Target, L-rhamnose mutarotase from Paenibacillus (possibly a single domain of it): MITMKLRVATLHPDKIDEYERLHNEIPEMNIKHIREAGYAKLQIFRQGLQLMMYLEWDSTTEIPDRFVDEEVEAAWHRLTEPCFSRTWEEVPMIFSLDQPRINGYVVF

Starting binder, a nanobody (VHH) of 113 residues: EVQLVESGGGVVQPGGSLRLSCVASRILSRRSWMAWYRQTPGNQRDWLATIYGKGKTDYADSVKGRFTVSRDNAKNTVYLQMNSLRPEDTALYYCRDVRDNYWGQGTLVTVSS

In silico complex, binder last:
Amino acid sequence: MITMKLRVATLHPDKIDEYERLHNEIPEMNIKHIREAGYAKLQIFRQGLQLMMYLEWDSTTEIPDRFVDEEVEAAWHRLTEPCFSRTWEEVPMIFSLDQPRINGYVVF
Amino acid sequence: EVQLVESGGGVVQPGGSLRLSCVASRILSRRSWMAWYRQTPGNQRDWLATIYGKGKTDYADSVKGRFTVSRDNAKNTVYLQMNSLRPEDTALYYCRDVRDNYWGQGTLVTVSS
Repeated sequence: MITMKLRVATLHPDKIDEYERLHNEIPEMNIKHIREAGYAKLQIFRQGLQLMMYLEWDSTTEIPDRFVDEEVEAAWHRLTEPCFSRTWEEVPMIFSLDQPRINGYVVF
Repeated sequence: EVQLVESGGGVVQPGGSLRLSCVASRILSRRSWMAWYRQTPGNQRDWLATIYGKGKTDYADSVKGRFTVSRDNAKNTVYLQMNSLRPEDTALYYCRDVRDNYWGQGTLVTVSS
């Protein structure tokens, strides 16, 4: 099952270049952790100080007993968290074209 | 979905101590990272401390040496021990499940003479 999510965050003005540089150099282990957690897609967009992260979580690709290198994750968190003036918040979805309908009514 | 409930806030004099608790609705594991933030009126949430699944901790400079984060996975609970409290520590304190990005609703700490 695919779950789509959107998160938003706000950067400190002097951290724009640093934040983008960090993601140009993101370690392969962090990417592996993301994929094994079930995220088939993760994109981060920026407009001014606003960040927008789009995620697709695929329950069939999550590895429940996956290895997570906590030192690698802690290092990443230590580098990225200070960049935010407002850290990630969930944004509710109000419409999905992919939601099945019968005679104009949503079917679950 | 994970529910997080903070408690332990209250009114304390400068120099005092408080211990905050955050109870999670699901079992905390070695893959759960839990963090504390605080927010003053008119400002955004500031990161304070993180405890990782195996117990490693990190702190913001503003609280290092005064605050200690800990966890008890058997109780699905994360704690924030706050010592040597100052009036500028007055805030609404939140816990967060960092990896899955769930937030609690907060507990108020007031430090006043």

The site on the target comprised a helical face (Glu70, Glu71, Glu73, Ala74, His77, Arg78, Glu81 and Pro82), the strand residue Arg7, and loop residues including His12, Pro64 to Arg66, Val68 and Ser85 to Glu90. Residues were numbered sequentially along each chain, rather than by an antibody convention. All structures and binding changes came from computational prediction, and none was measured. Each mutant was built on and compared with the working design, the best sequence up to that point. Initially this was the starting nanobody, which could not be placed on the target with confidence.

Introducing D100E into the binder left its predicted affinity for the target about the same. The replacement lengthened an acidic side chain in CDR3 by one methylene group while preserving its charge. Neither version had a reliable binding orientation, so no contacts could be compared, and Asp100 was kept.

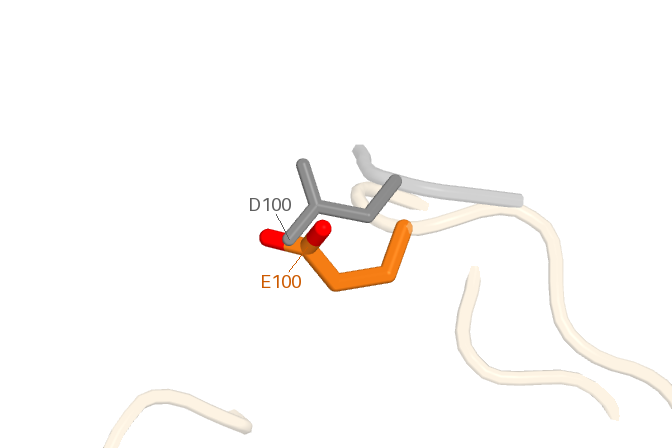
Close-up of D100E, with the old side chain in gray and the new one in orange; target residues are blue in these views, but none is near enough to appear here. These views use one predicted model apiece and draw its polar contacts as dashes; the text goes by what most predictions agree on, which may be fewer bonds.

There was reason to expect that G53L+D58P would make binding weaker. Both replacements lay in CDR2, and the complex was uncertain with or without them. Exchanging glycine for leucine and introducing proline both restrict the backbone, which may have disturbed this region, but their effects could not be separated. The pair was discarded.

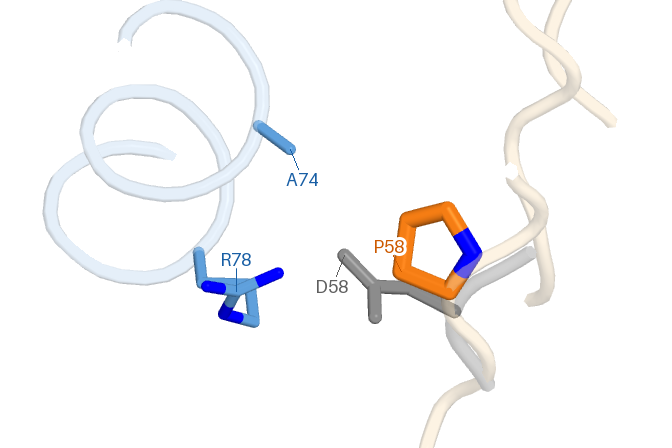
Close-up of D58P with target residues Ala74 and Arg78.

R99K pushed predicted binding neither up nor down to any real extent. Lysine preserved the length and positive charge of this CDR3 side chain to a good approximation, and the nanobody still lacked a well-defined position on the target. The working design was unchanged.

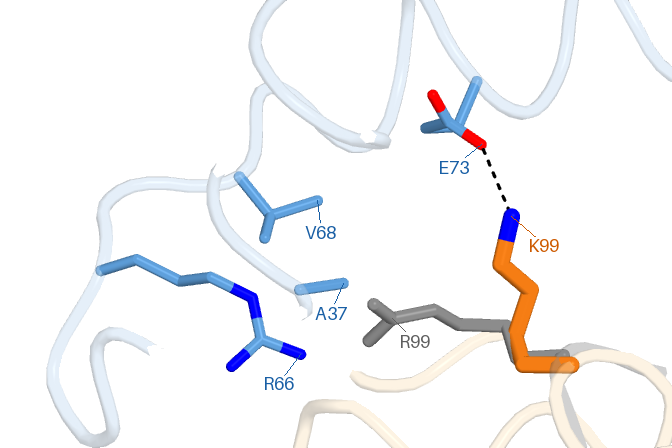
Close-up of R99K with target residues Ala37, Arg66, Val68 and Glu73.

When R30L was introduced, modelled binding held roughly steady. The replacement exchanged a charged CDR1 residue for a hydrophobic one. The mutant could be placed on the target, but its Leu30 only grazed target Glu70, apparently too little to matter. It was not carried forward.

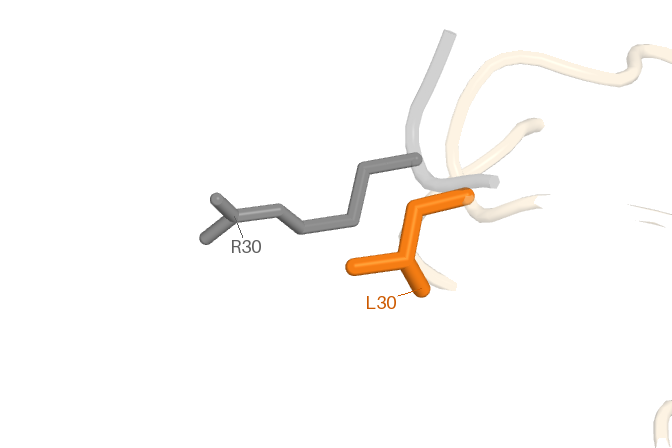
Close-up of R30L, with no target residue near enough to be shown.

For R99Q, the predicted effect on binding was favorable. The nanobody now adopted a defined orientation, with the backbone of its Gln99 hydrogen-bonded to target Arg7 and Tyr39. Because these were main-chain bonds, they did not directly explain the preference for glutamine. One possibility was that a neutral side chain let CDR3 approach the positively charged Arg7, which would also fit the lack of benefit from lysine. This mutant became the working design.

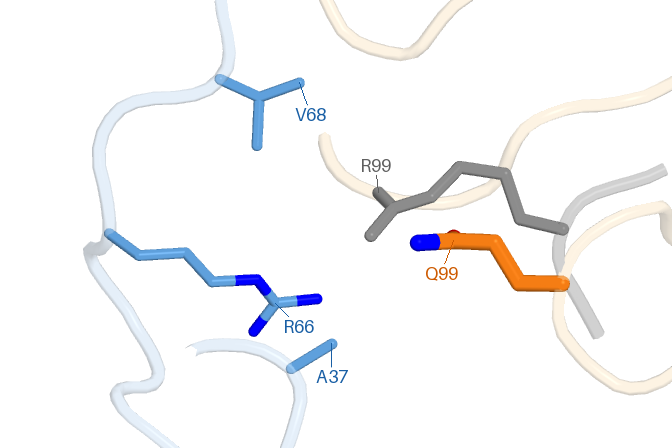
Close-up of R99Q with target residues Ala37, Arg66 and Val68.

Introducing K56Y raised the predicted affinity substantially. In CDR2, Lys56 had rested against target Glu70, Glu71 and Ala74 and formed a salt bridge with Glu71, but it had also placed its positive charge near target Arg78. Tyr56 covered the same residues and added a hydrogen bond from its backbone to Glu70. Elsewhere, binder Trp47 came to lie against target His77 and Glu81, and the backbone of binder Tyr59 bonded to Arg78, while binder Asn101 lost its packing against target Arg7.

A broad, neutral ring thus appeared to be worth more than the salt bridge, perhaps because it covered the helix well without repelling Arg78. The replacement was added to the working design, which now carried K56Y+R99Q.

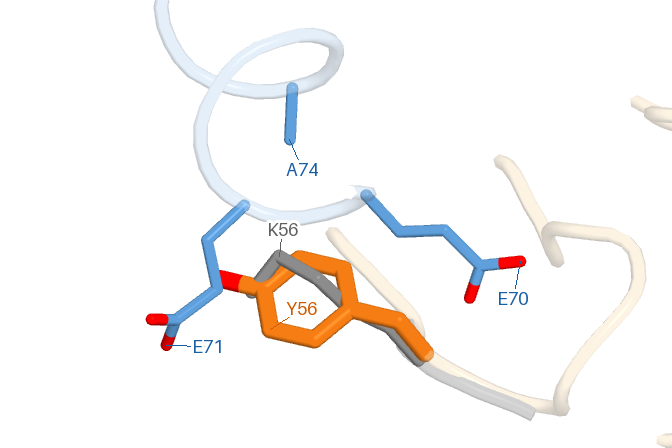
Close-up of K56Y with target residues Glu70, Glu71 and Ala74.

Y52R was expected to make binding much weaker. Tyr52, also in CDR2, had lain across target Glu70, Glu73 and Ala74, whereas the arginine mutant could no longer be positioned reliably. Although the nearby glutamates might seem to invite a positive charge, the result suggested that a flexible, charged chain could not stand in for the flat ring. Tyr52 was retained.

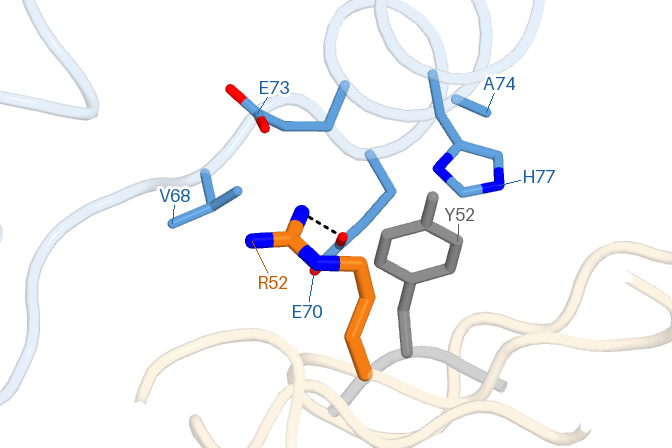
Close-up of Y52R with target residues Val68, Glu70, Glu73, Ala74 and His77.

Y52F+Y59G pushed predicted binding sharply downward. Binder Phe52 still packed against target Glu70, Glu73 and Ala74, and binder Gly59 preserved the backbone hydrogen bond to target Arg78. Binder Arg96 even gained a salt bridge with target Glu81, so the contacts did not account for the decline. Either the loss of the hydroxyl at position 52 or the loss of structural support from the side chain at position 59 could have contributed. Neither replacement was tested alone, and neither was kept.

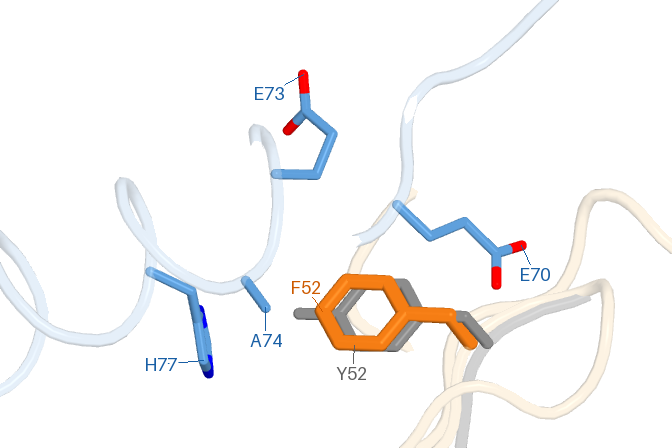
Close-up of Y52F with target residues Glu70, Glu73, Ala74 and His77.

With N101Y introduced, the model showed much looser binding. In CDR3, Asn101 had hydrogen-bonded to the backbone of target Trp88 and had both bonded to and packed against target Glu90. Tyr101 spread over target Arg7, Trp88, Glu89 and Glu90 and formed a hydrogen bond with Arg7, but gave up the bonds made by asparagine. Binder Arg96 now bonded to the Trp88 backbone, while the backbone bonds from binder Tyr56 to target Glu70 and from binder Gln99 to Arg7 disappeared. Wider coverage apparently did not compensate for the well-placed amide, and the mutant was set aside.

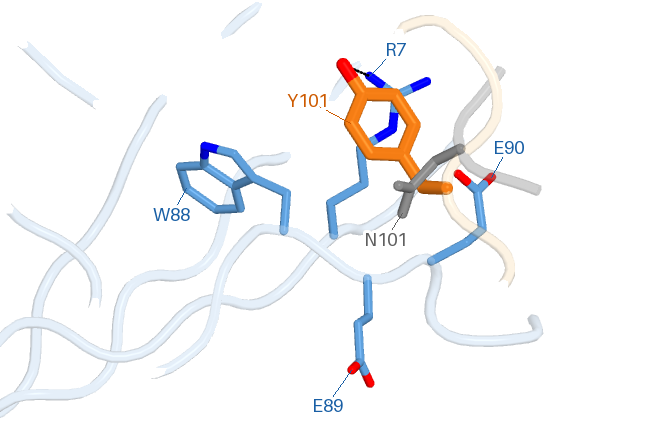
Close-up of N101Y with target residues Arg7, Trp88, Glu89 and Glu90.

For N101R, the computed effect on binding was strongly unfavorable. Arg101 lay against target Glu89 and Glu90 without forming a salt bridge, and the hydrogen bonds of Asn101 were again lost. As in the tyrosine mutant, binder Arg96 bonded to the backbone of target Trp88, and binder Tyr56 lost its backbone bond to target Glu70. Together these mutants suggested that position 101 suited a short polar side chain, with larger ones shifting the interface even at a distance. Asn101 remained in the working design.

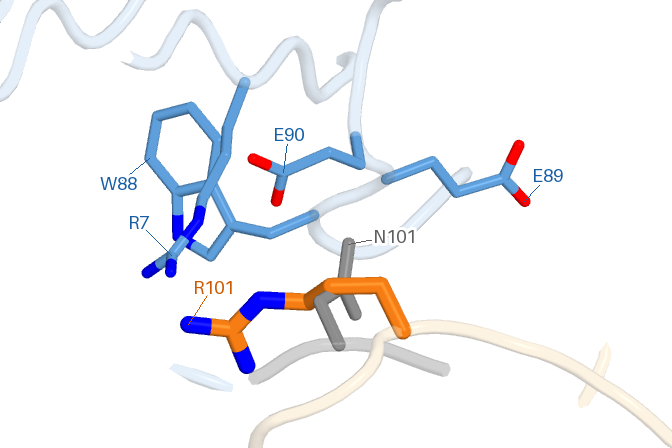
Close-up of N101R with target residues Arg7, Trp88, Glu89 and Glu90.

Introducing Y52D+D58F lowered the predicted affinity greatly. In the working design, Tyr52 covered target Glu70, Glu73 and Ala74, while Asp58 touched Ala74 and formed a salt bridge with target Arg78. The mutant had no dependable orientation. It plausibly suffered from placing a carboxylate beside the target glutamates and from removing a polar partner for Arg78, although the share of each replacement was unknown. Both were dropped.

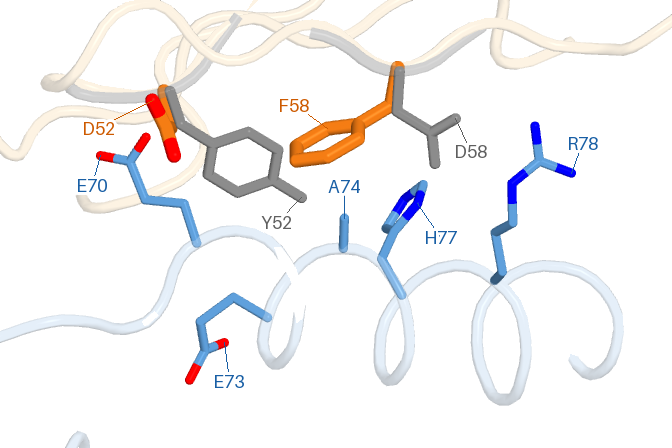
Close-up of Y52D+D58F, superimposed on the pose of the earlier design, with target residues Glu70, Glu73, Ala74, His77 and Arg78.

There was reason to expect that Y52T would weaken binding considerably. Threonine retained a hydroxyl group, but on a short, branched side chain that probably could not span target Glu70, Glu73 and Ala74 as the ring had. The predicted complex became uncertain, and the replacement was not adopted.

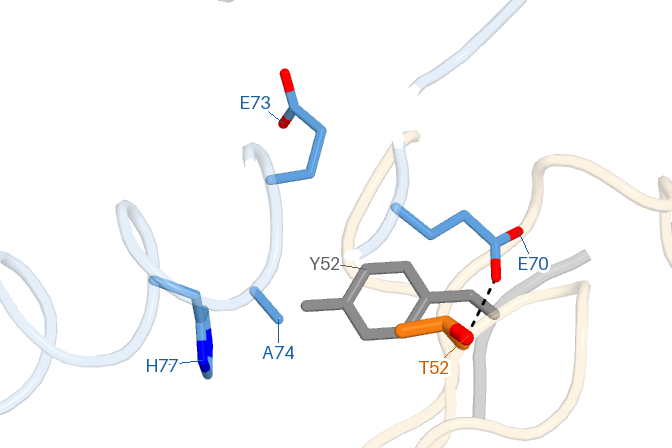
Close-up of Y52T with target residues Glu70, Glu73, Ala74 and His77.

Y52N drove modelled binding steeply downward. The neutral amide could both donate and accept hydrogen bonds, yet this mutant also failed to settle convincingly on the target. Polarity alone therefore seemed insufficient at binder position 52 without the reach and surface of tyrosine. The working design stayed as it was.

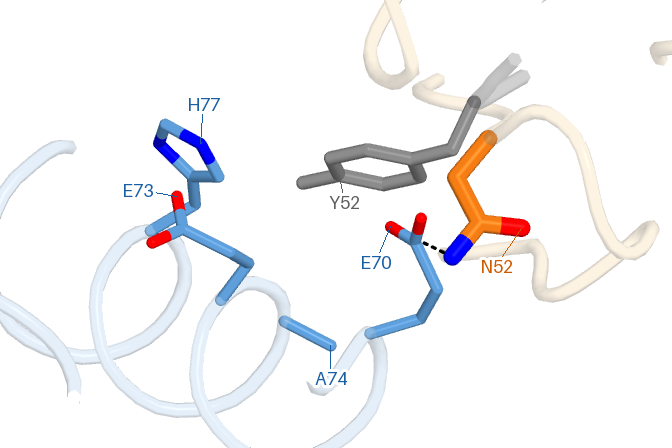
Close-up of Y52N with target residues Glu70, Glu73, Ala74 and His77.

When Y56S was introduced, predicted binding became far looser. Tyr56 had covered target Glu70, Glu71 and Ala74 and bonded to Glu70 through its backbone, whereas Ser56 made only marginal contact with Glu70. Binder Trp47 lost contact with target His77, and binder Tyr59 lost its backbone bond to target Arg78. New packing of binder Tyr37 against target Thr87, and the separation of binder Arg31 from the like-charged target Arg66, did not offset these losses. Since serine was also neutral, the earlier benefit of tyrosine probably depended on its ring and not merely on removal of the lysine charge. Tyr56 was kept.

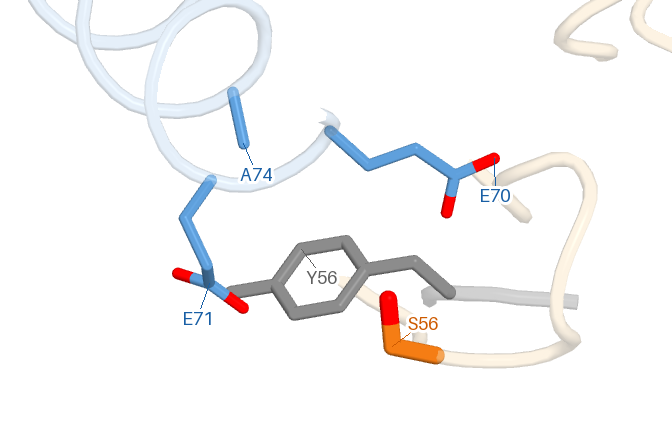
Close-up of Y56S with target residues Glu70, Glu71 and Ala74.

For D58N+D100S, the predicted effect on binding was favorable. In CDR2, Asn58 gave up the salt bridge of Asp58 with target Arg78, instead packing against that residue and hydrogen-bonding to the backbone of target Ala74. In CDR3, Asp100 had only brushed target Lys5, Arg7 and Glu90, and Ser100 remained peripheral, just reaching Glu90. Binder Trp33 gained a hydrogen bond to target Glu70 and packing against His77, and binder Tyr37 met target Thr87. The contact of binder Trp47 with His77 was lost, as were the backbone bonds of binder Tyr56 and Tyr59.

Unlike a carboxylate, the asparagine amide can donate a hydrogen bond to a backbone carbonyl, and removing negative charges may also have suited this glutamate-rich site. The gain could not be assigned to either replacement alone, and both entered the working design.

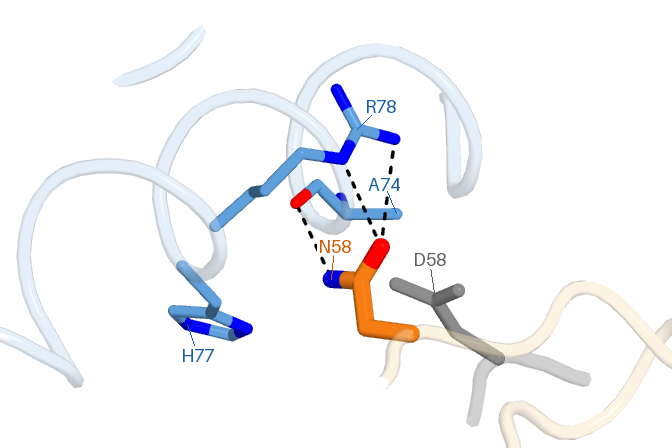
Close-up of D58N with target residues Ala74, His77 and Arg78.

Introducing G53Y+R96N markedly lowered the computed affinity. In CDR2, Tyr53 preserved the backbone hydrogen bond of Gly53 to target Glu70 but added no packing of its own. In CDR3, Arg96 had formed a salt bridge with target Glu81, whereas Asn96 made no consistent contact. The framework also shifted, with binder Asn43 losing its hydrogen bonds to target Arg86 and binder Arg45 losing its main-chain pairing with target Ser85. Binder Tyr37, Gln44 and Tyr52 gained contacts with target Thr87, Arg86 and Glu73, respectively. Loss of the salt bridge and strain from replacing glycine were both plausible causes, and the pair was not retained.

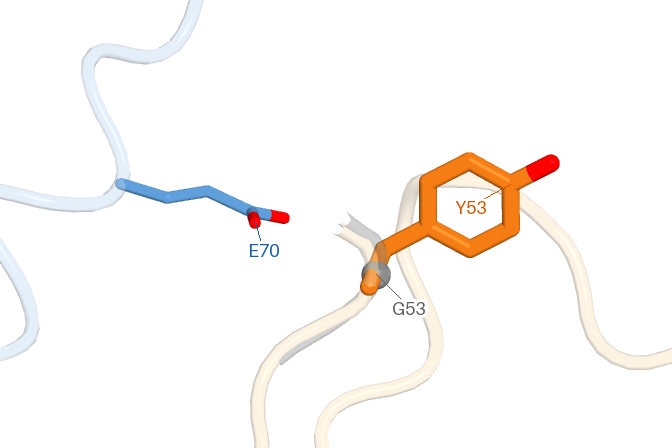
Close-up of G53Y with target residue Glu70.

Y52V was expected to make binding much weaker. In the current working design, Tyr52 packed against target Glu70, Ala74 and His77 and hydrogen-bonded to His77, whereas Val52 reached only Ala74. Binder Trp33 lost its contact with target Val68 and its bond to Glu70, and binder Asn43 lost its backbone bond to target Arg86. Binder Trp47 and Thr50 engaged His77, and binder Gln44 met Arg86, without making up the difference. A small hydrophobic side chain thus seemed no better a substitute for the ring than the polar ones, and Tyr52 was kept.

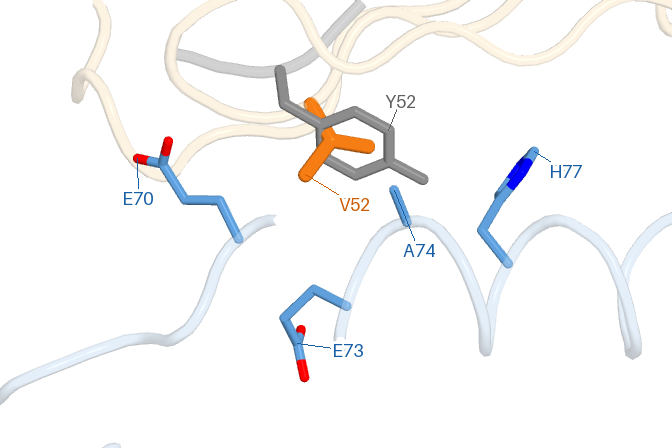
Close-up of Y52V with target residues Glu70, Glu73, Ala74 and His77.

The best design overall carried K56Y+D58N+R99Q+D100S. It had a confidently modelled interface and was predicted to bind far better than the starting nanobody.

Final binder: EVQLVESGGGVVQPGGSLRLSCVASRILSRRSWMAWYRQTPGNQRDWLATIYGKGYTNYADSVKGRFTVSRDNAKNTVYLQMNSLRPEDTALYYCRDVQSNYWGQGTLVTVSS

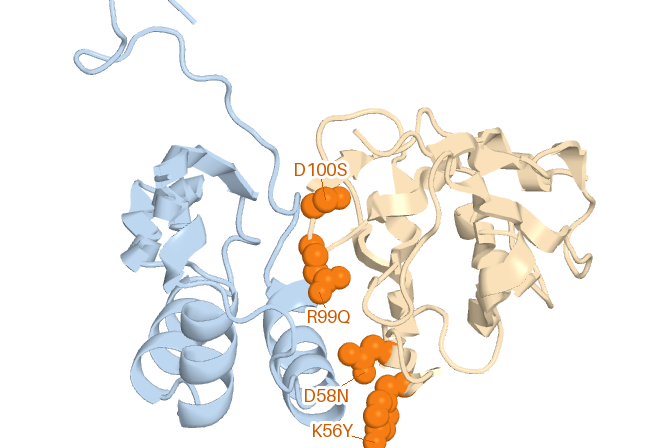
The whole final complex, with the target in pale blue, the binder in pale orange and side chains that differ from the start as orange spheres.

Taken together, the predictions favored aromatic coverage of the target helix from Glu70 to His77, supplied by binder Trp33, Tyr52 and Tyr56. Position 52 tolerated none of the substitutes tried, although aspartate and phenylalanine were tested only in pairs, and tyrosine outperformed both lysine and serine at position 56. The backbones of binder Gly53 and Lys54 bonded to target Glu70, and binder Arg96 paired with target Glu81. Along the target loop from Ser85 to Glu90, contacts came from framework residues Tyr37, Asn43 to Arg45 and Trp103, which were not varied, and from the short amide of binder Asn101. Neutral polar residues were favored at position 99 and, jointly, at positions 58 and 100. The predictions argued against shrinking the tyrosines at 52 and 56, enlarging Asn101, or placing arginine at 52 or 101 simply because target glutamates lay nearby.